Designing a minibinder against an acyl-CoA thioesterase domain

This site mixes oily side chains, charged groups and exposed loop backbone. A binder has to cover the nonpolar surface without leaving the polar groups it buries unpaired, all while holding its own fold. The target is an acyl-CoA thioesterase domain-containing protein from Nocardiaceae, and the binder is a 64-residue chain with three helices.

Target sequence: MADAHIVQQNQVRARATAQFLIASAEPPGKIWRPTHDMPVPDARLDLADGSMPLFKSGAGEWTHSFTSGLNSHRKIVWNNIPPLVDGMPITAFERSAVVADFTNLVCNWGTAGVGYINTDVTMTLSRLPEGPELGLHAWDNVSANGIAVGTASLYDRTGPLGTCTITALSNARRQVDVAVAGEAQPATAGMI

Starting binder: MKLNKEYFLRLSEFFSSFSGDSDTVLAQLIAVSAAVLFSRASPEERKEITEEVEEFLEELRERR

Computed backbone of the complex, before any changes:
Amino acid sequence: MADAHIVQQNQVRARATAQFLIASAEPPGKIWRPTHDMPVPDARLDLADGSMPLFKSGAGEWTHSFTSGLNSHRKIVWNNIPPLVDGMPITAFERSAVVADFTNLVCNWGTAGVGYINTDVTMTLSRLPEGPELGLHAWDNVSANGIAVGTASLYDRTGPLGTCTITALSNARRQVDVAVAGEAQPATAGMI
Amino acid sequence: MKLNKEYFLRLSEFFSSFSGDSDTVLAQLIAVSAAVLFSRASPEERKEITEEVEEFLEELRERR
Repeated sequence: MADAHIVQQNQVRARATAQFLIASAEPPGKIWRPTHDMPVPDARLDLADGSMPLFKSGAGEWTHSFTSGLNSHRKIVWNNIPPLVDGMPITAFERSAVVADFTNLVCNWGTAGVGYINTDVTMTLSRLPEGPELGLHAWDNVSANGIAVGTASLYDRTGPLGTCTITALSNARRQVDVAVAGEAQPATAGMI
Repeated sequence: MKLNKEYFLRLSEFFSSFSGDSDTVLAQLIAVSAAVLFSRASPEERKEITEEVEEFLEELRERR
């Protein structure tokens, strides 16, 4: 178990914990596994200059455009995360952790933007990614009373590797204000 | 040892286009990244990285 805190002005602003499990032999037999499309971009995402993520909405094309995802289709984000600290190589675990924070985005990105703010992110992995590129594919979304619980599948070019979960709170007041302004000012949509 | 601030600034600008809560998302990314770095950095390196992250978060807050 590992713990960390980020402190500003003598107050804890962020907390993280990690649990590490020992690998062992797989059990015999077969179990149910989901069958679903896990698309990857045809061209490898070049990291040379810290590429921003690619997005896919439903059957749409991969794009860097946020406004292309302002719809109610299922979302995917695809990344190649650069080193987080100059002079230190990024690890597969670190890449996974950064991508896991996009779970709120892929789960709650709808026609009016992202109307929820996540309070927690949980990432659970059965294996580490085999390469630098990672996808996060929205899976479930259960929301009621201004509380959303979303899940996404973390995967690479060789298949799924874990699950990410978020808890998020509604920001509906801001969304209503944006929708009213957006009807009068197309540029207001760029706030998202 | 320096945090890759250019990447996090670009990410923060990207997310500022939705709901206006880019600071919260960036802070979570930095906190998760810092926690993971503790698993492979010496105690001295962890302290340096944590201080860099805390300074960067304060810089982002002051830009508001």

All structures and outcomes here come from computer prediction, and real binding may differ. Each candidate makes two swaps in the binder and is compared with the parent, the best design up to that point.

1. Problem: What follows from L37H in helix 2 and E58N in helix 3? Solution: Predicted affinity rises sharply, and this candidate becomes the parent. Leu37 rested against target Glu94. In a shifted pose, His37 lies against target Pro83, Val85 and Met88 and hydrogen-bonds to the backbone of Leu84 and Val85. Asn58 gives up the hydrogen bond Glu58 made to target Gln8. A ring that both packs and hydrogen-bonds plausibly suits this loop, though the swaps share the credit.

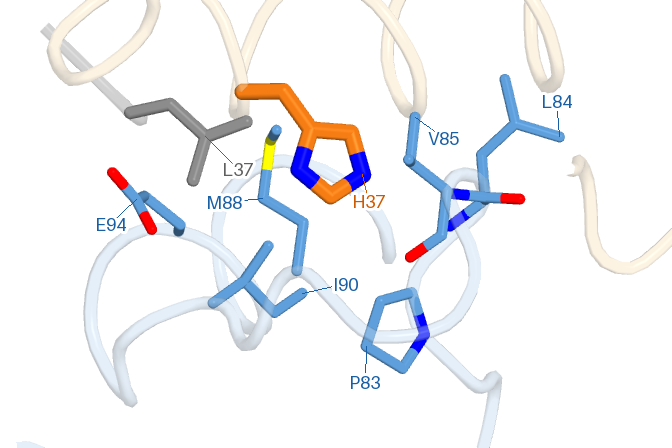
L37H near target Pro83, Leu84, Val85, Met88 and Glu94, with the old side chain gray, the new one orange and the target's residues blue. Each close-up shows one of several predicted models, with close polar atoms joined by dashes; only those that persist from model to model count as bonds in the text.

2. Problem: How does the binder take F8L in helix 1 with E54S in helix 3? Solution: Predicted affinity falls steeply, and the parent stays. The model cannot place this candidate reliably. Phe8 covered target Ile81 and Leu84, whereas Glu54 had no lasting contact, so losing the broad aromatic ring is the likelier cause.

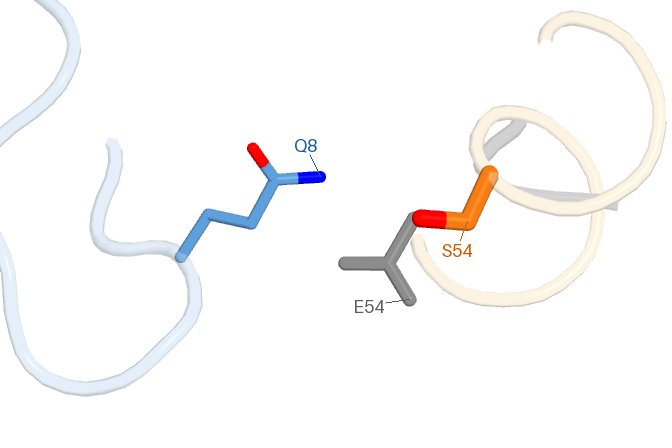
E54S near target Gln8, with the candidate laid onto the parent's pose.

3. Problem: What about Y7N in helix 1 and S19K in the loop after it? Solution: The pair is predicted to be very harmful and is dropped. No dependable binding mode emerges. Tyr7 lay across target Met52, Ile81 and Pro82, an oily patch that small, polar asparagine would cover poorly. Ser19 hydrogen-bonded to the backbone of target Val114, so either swap could matter.

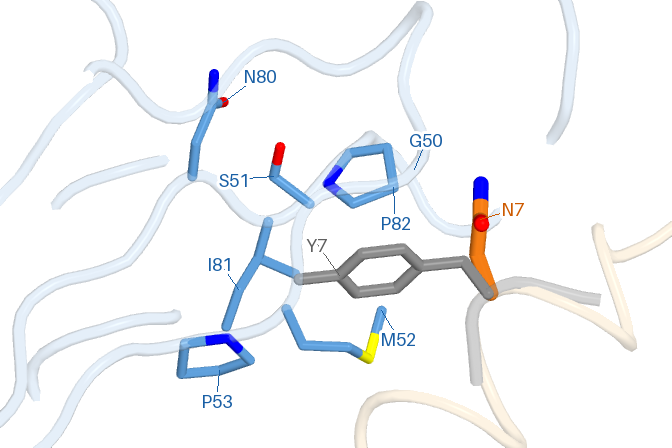
Y7N near target Met52, Ile81 and Pro82, overlaid on the parent's pose.

4. Problem: Suppose helix 1 receives F14T and F15R? Solution: Predicted affinity decreases greatly, and neither swap is kept. Phe14 touched target Met52 and His64, and Phe15 met target Phe102. The candidate's placement is uncertain, but threonine offers far less nonpolar surface, and arginine probably brings a charge against oily neighbours.

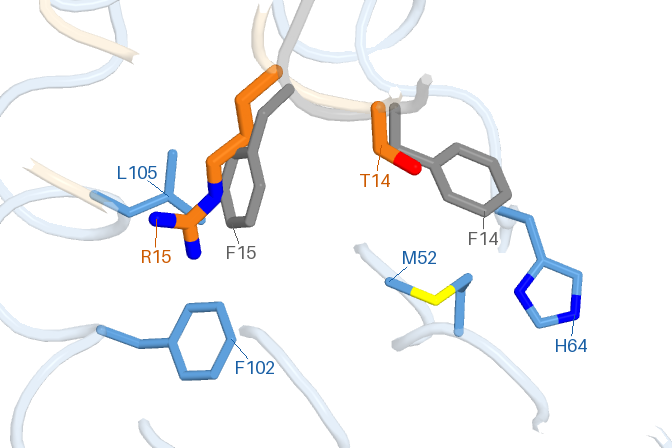
F14T and F15R near target Met52, His64, Phe102 and Leu105.

5. Problem: What is the effect of V32I in helix 2 and S39D just beyond it? Solution: Predicted affinity holds about steady, so the parent remains. Ile32 meets target Val98 and Asp101 as Val32 did, suggesting room for an extra carbon. Asp39 loses the hydrogen bond Ser39 made to target Glu94, as expected for two acids, with no evident net cost.

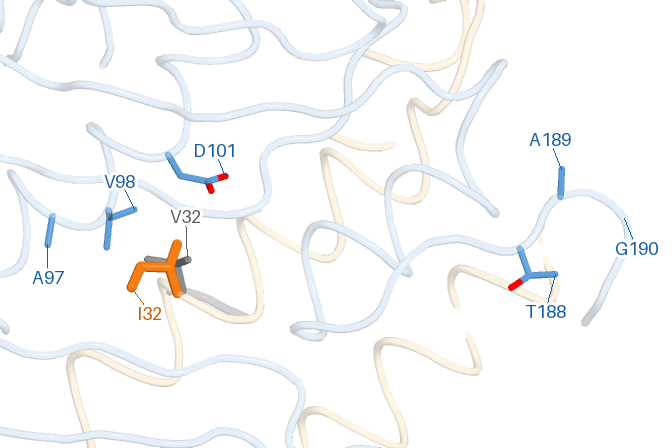
V32I beside target Ala97, Val98 and Asp101.

6. Problem: How do Y7A in helix 1 and L29K in helix 2 fare? Solution: Predicted affinity falls a long way, and both are discarded. Again there is no trustworthy pose. Alanine removes the ring that covered target Met52, Ile81 and Pro82, while lysine puts a charge where Leu29 leaned on target Phe102. Either could undo the nonpolar fit.

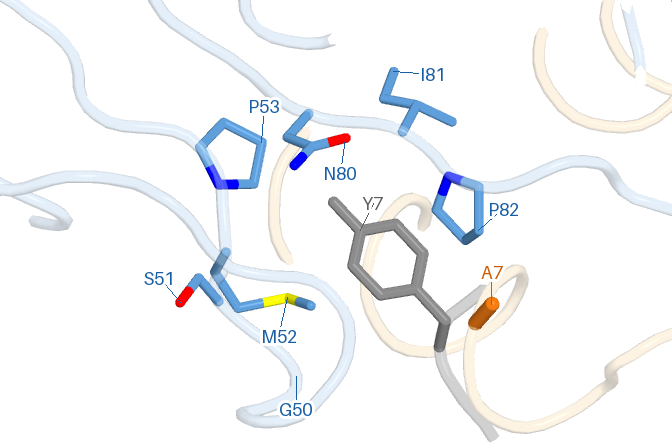
Y7A near target Met52, Ile81 and Pro82, superimposed on the parent's pose.

7. Problem: What comes of F15Y in helix 1 with S33G in helix 2? Solution: Together they are predicted to be strongly harmful, and the parent stands. Phe15 touched target Phe102, and Ser33 touched target Leu84. With no reliable structure for the candidate, the cause is open: the added hydroxyl may be buried without a partner, or flexible glycine may loosen the helix.

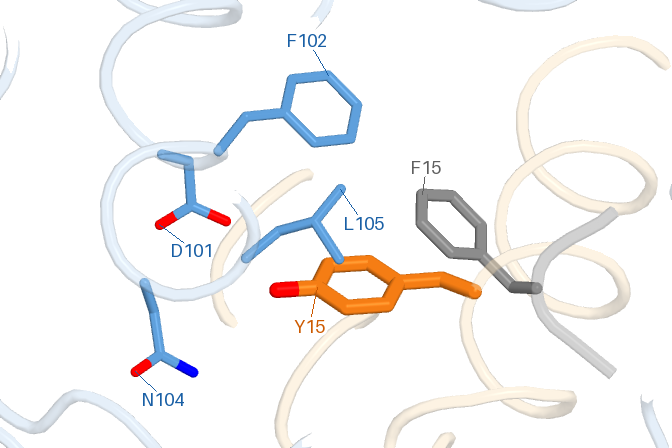
F15Y near target Asp101, Phe102 and Leu105.

8. Problem: What happens with Y7W and F18I, both in helix 1? Solution: Predicted affinity increases, making this the new parent. Trp7 keeps tyrosine's contacts with target Met52, Ile81 and Pro82, reaches Pro53 and hydrogen-bonds to the Ser51 backbone. Ile18 retains target Phe66, exchanges Leu105 for Trp109 and Val114, and uses its backbone to hydrogen-bond with Val114 and Gln175. The wider indole and the more compact isoleucine may both help.

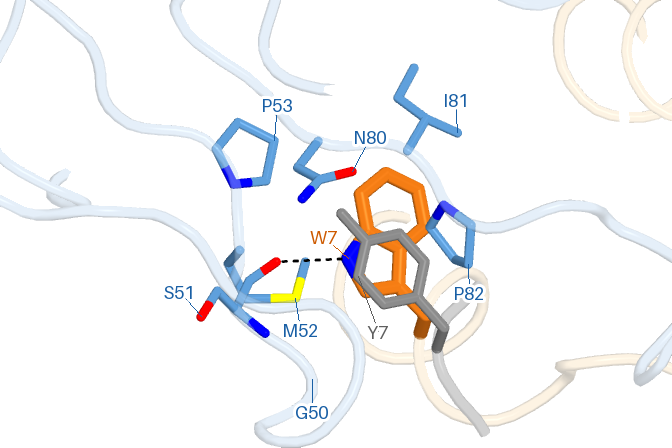
Y7W among target Ser51, Met52, Pro53, Ile81 and Pro82.

9. Problem: Where do L11M in helix 1 and A31D in helix 2 lead? Solution: The pair is predicted to be helpful and is carried forward. Met11 touches target Met52, Pro53 and Phe102, just as Leu11 did. Asp31 only grazes target Ile6, where Ala31 had no steady partner. Flexible methionine may fit more snugly, but the contacts do not explain the gain.

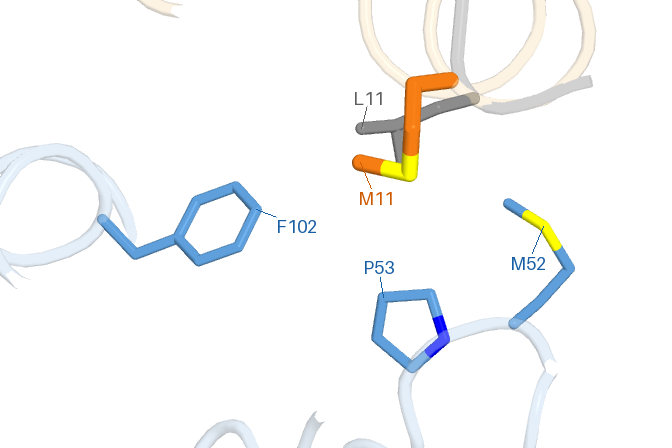
L11M beside target Met52, Pro53 and Phe102.

10. Problem: How does helix 2 respond to T24E and H37V? Solution: Predicted affinity decreases sharply, so the parent is retained. Glu24 touches target Ile117 as Thr24 did. Val37 still meets target Val85 and Met88, but its side chain cannot replace histidine's hydrogen bonds to the Leu84 and Val85 backbone. Binder Leu3 also leaves that loop. Packing alone appears insufficient at position 37, although Glu24 may contribute to the loss.

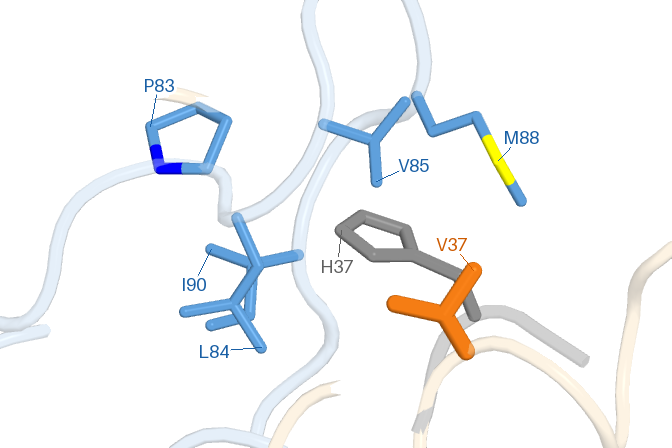
H37V beside target Leu84, Val85 and Met88.

11. Problem: What results from D21L in the loop before helix 2 and A27R within that helix? Solution: The pair is predicted to be harmless but no advance, and is not adopted. Asp21 formed a salt bridge with target Arg174. Leu21 loses it, keeps Ile117 and spreads onto Gly115, Tyr116 and Asn171, so new packing may offset the lost charge pair. Position 27 has no steady target contact in either form.

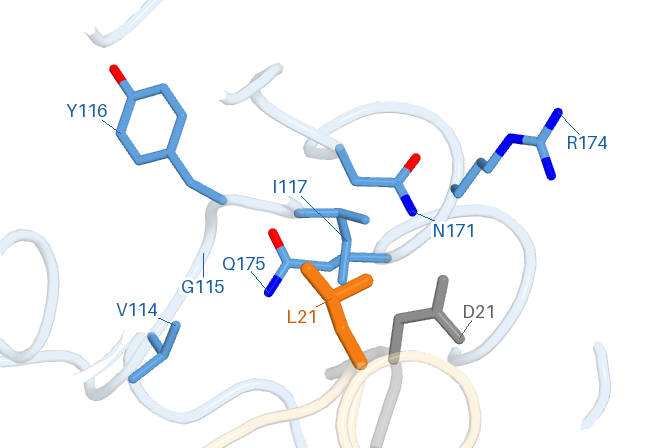
D21L near target Tyr116, Ile117, Asn171 and Arg174.

12. Problem: What do E13W in helix 1 and I49F in helix 3 bring? Solution: Predicted affinity falls heavily, and the parent continues. Glu13 only brushed target Phe66 and Ile192, while Ile49 sat against target Val85. The model finds no convincing pose. The larger rings may crowd the interface or disturb the binder's own helices.

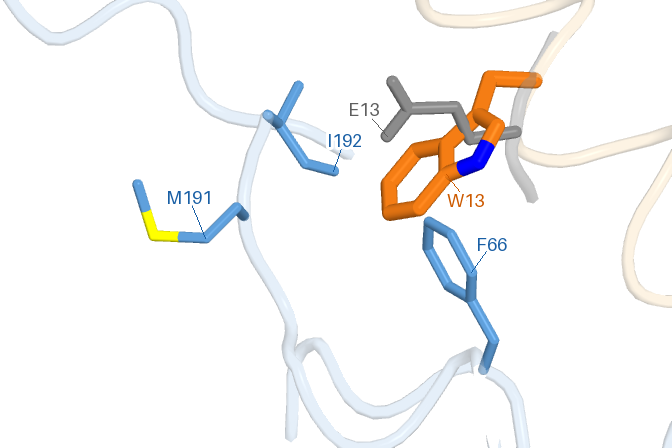
E13W near target Phe66, Met191 and Ile192.

13. Problem: What about I18V in helix 1 with E45F in helix 3? Solution: Predicted affinity decreases, and the candidate is set aside. Val18 keeps its backbone hydrogen bond to target Val114 but loses the packing on Trp109 and Val114 and the bond to Gln175. The salt bridge from binder Asp21 to target Arg174 also goes. Phe45 settles on target Met88, which Glu45 hardly reached, but this apparently does not compensate.

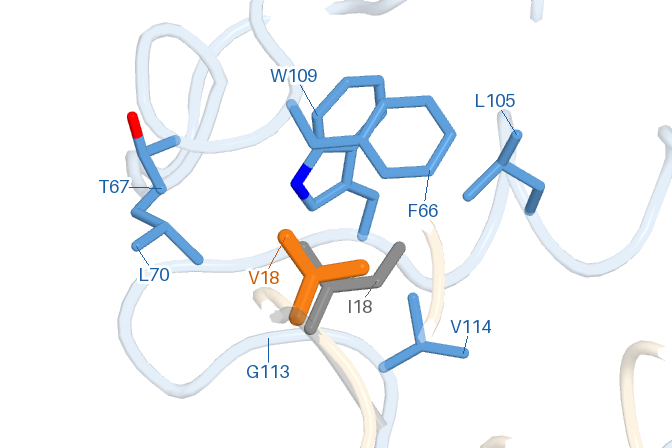
I18V near target Phe66, Trp109 and Val114.

14. Problem: How do W7P in helix 1 and E54S in helix 3 turn out? Solution: They are predicted to be harmful, and the parent is unchanged. Pro7 retains only target Pro82, losing Met52, Pro53, Ile81 and the Ser51 hydrogen bond. The pose shifts, and binder Phe14 leaves target Leu105 and Trp109. Ser54 forfeits just a glancing contact with target Gln8, so the missing indole is the likelier cause.

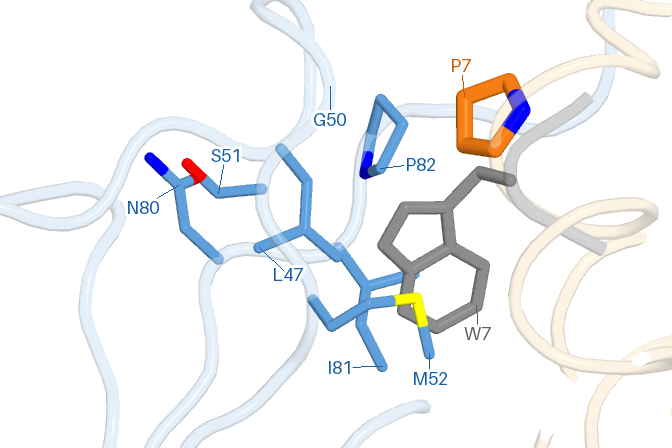
W7P near target Ser51, Met52, Ile81 and Pro82.

15. Problem: What if helix 1 takes F8Y along with I18V? Solution: Predicted affinity is essentially level, and the parent stays. Tyr8 keeps phenylalanine's contact with target Leu84 and adds a hydrogen bond to the Pro82 backbone. This time Val18 preserves isoleucine's contacts with target Trp109, Val114 and Gln175. Either the loss in candidate 13 owes much to E45F, or Tyr8 offsets a cost of valine.

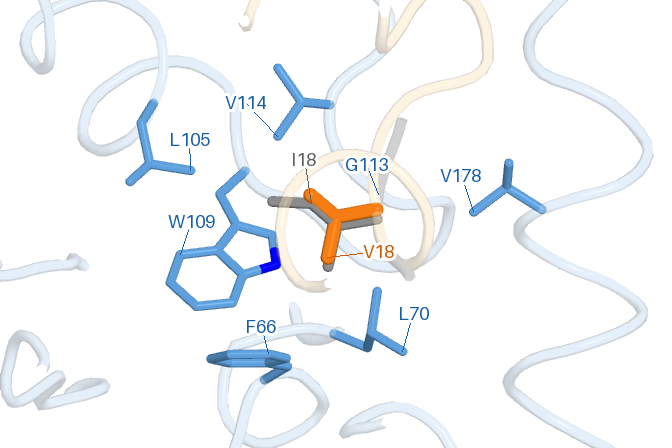
I18V beside target Leu105, Trp109 and Val114.

16. Problem: What follows from L3Q near the N-terminus and A35V in helix 2? Solution: A large fall in predicted affinity rules the pair out. Leu3 nestled against target Leu84 and Val85, whereas Gln3 hydrogen-bonds to the backbone of target Ala48. Binder Lys2 and Asn4 lose their backbone pairing with target Asp86 and Leu84. Val35 touches target Ile6 as Ala35 did, so the more visible explanation is a lost nonpolar anchor at position 3.

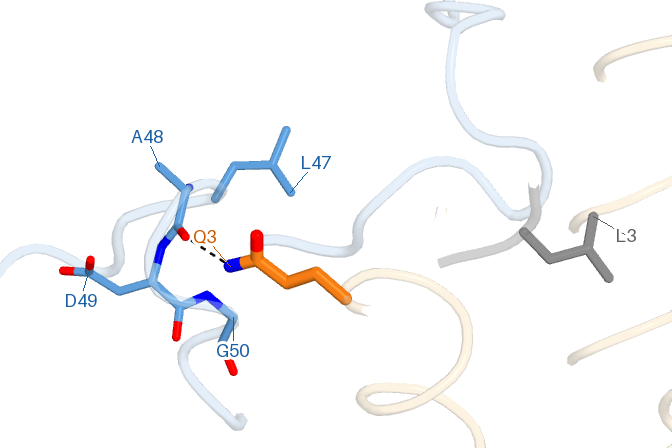
L3Q near target Leu47, Ala48 and Asp49, with the parent laid onto the new pose.

17. Problem: What is the effect of E13D in helix 1 and S33A in helix 2? Solution: The pair is predicted to be very harmful and is not kept. Asp13 still skims target Phe66, though no longer Ile192, and Ala33 touches target Leu84 as Ser33 did. Binder Leu3 does come away from target Leu84 and Val85, but the small changes at the swapped positions do not account for so large a loss.

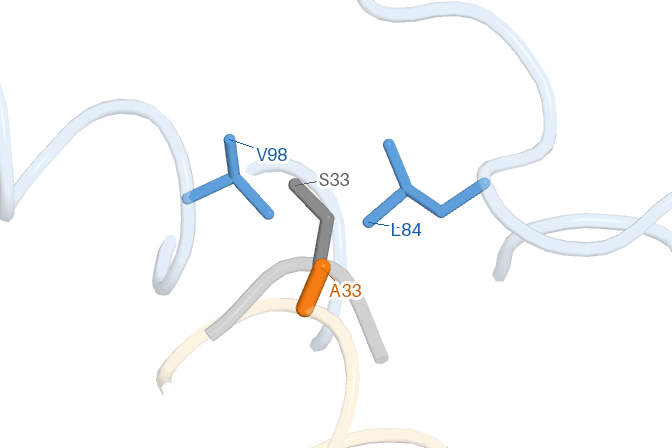
S33A near target Leu84 and Val98.

The best design overall is candidate 9, which carries L37H, E58N, Y7W, F18I, L11M and A31D. Its predicted affinity is far above that of the start, and its interface is modelled with confidence.

Final binder: MKLNKEWFLRMSEFFSSISGDSDTVLAQLIDVSAAVHFSRASPEERKEITEEVEEFLNELRERR

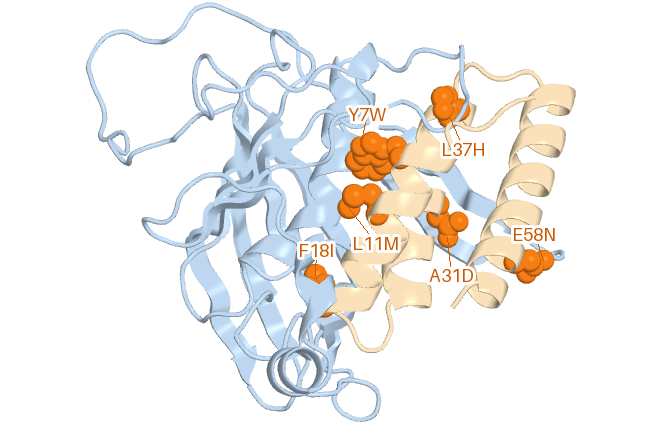
The final complex, with the target pale blue, the binder pale orange and side chains that differ from the start as orange spheres.

What does this target want? Since every swap came with a partner, the preferences are inferences. At the target loop from Pro83 to Met88, the predictions favor both packing and backbone hydrogen bonds: histidine at binder position 37, nonpolar leucine at 3, and backbone pairing from 2 and 4. Along helix 1 they favor a large aromatic at 7, preferably tryptophan, over target Met52, Pro53, Ile81 and Pro82, and phenylalanine or tyrosine at 8 against target Leu84. Binder Met11, Phe14, Phe15 and Leu29 cover the oily surface around target Phe102 and Leu105, while a branched side chain at 18 fits beside target Trp109 and Val114. Positions 21, 27, 32 and 39 appear more forgiving.

The predictions disfavor small side chains at 7, polar or charged ones in place of the nonpolar anchors, and valine at 37. Added bulk at 13, 45 or 49 also warrants caution, as does replacing Ser33, since every candidate with one of those changes loses predicted affinity.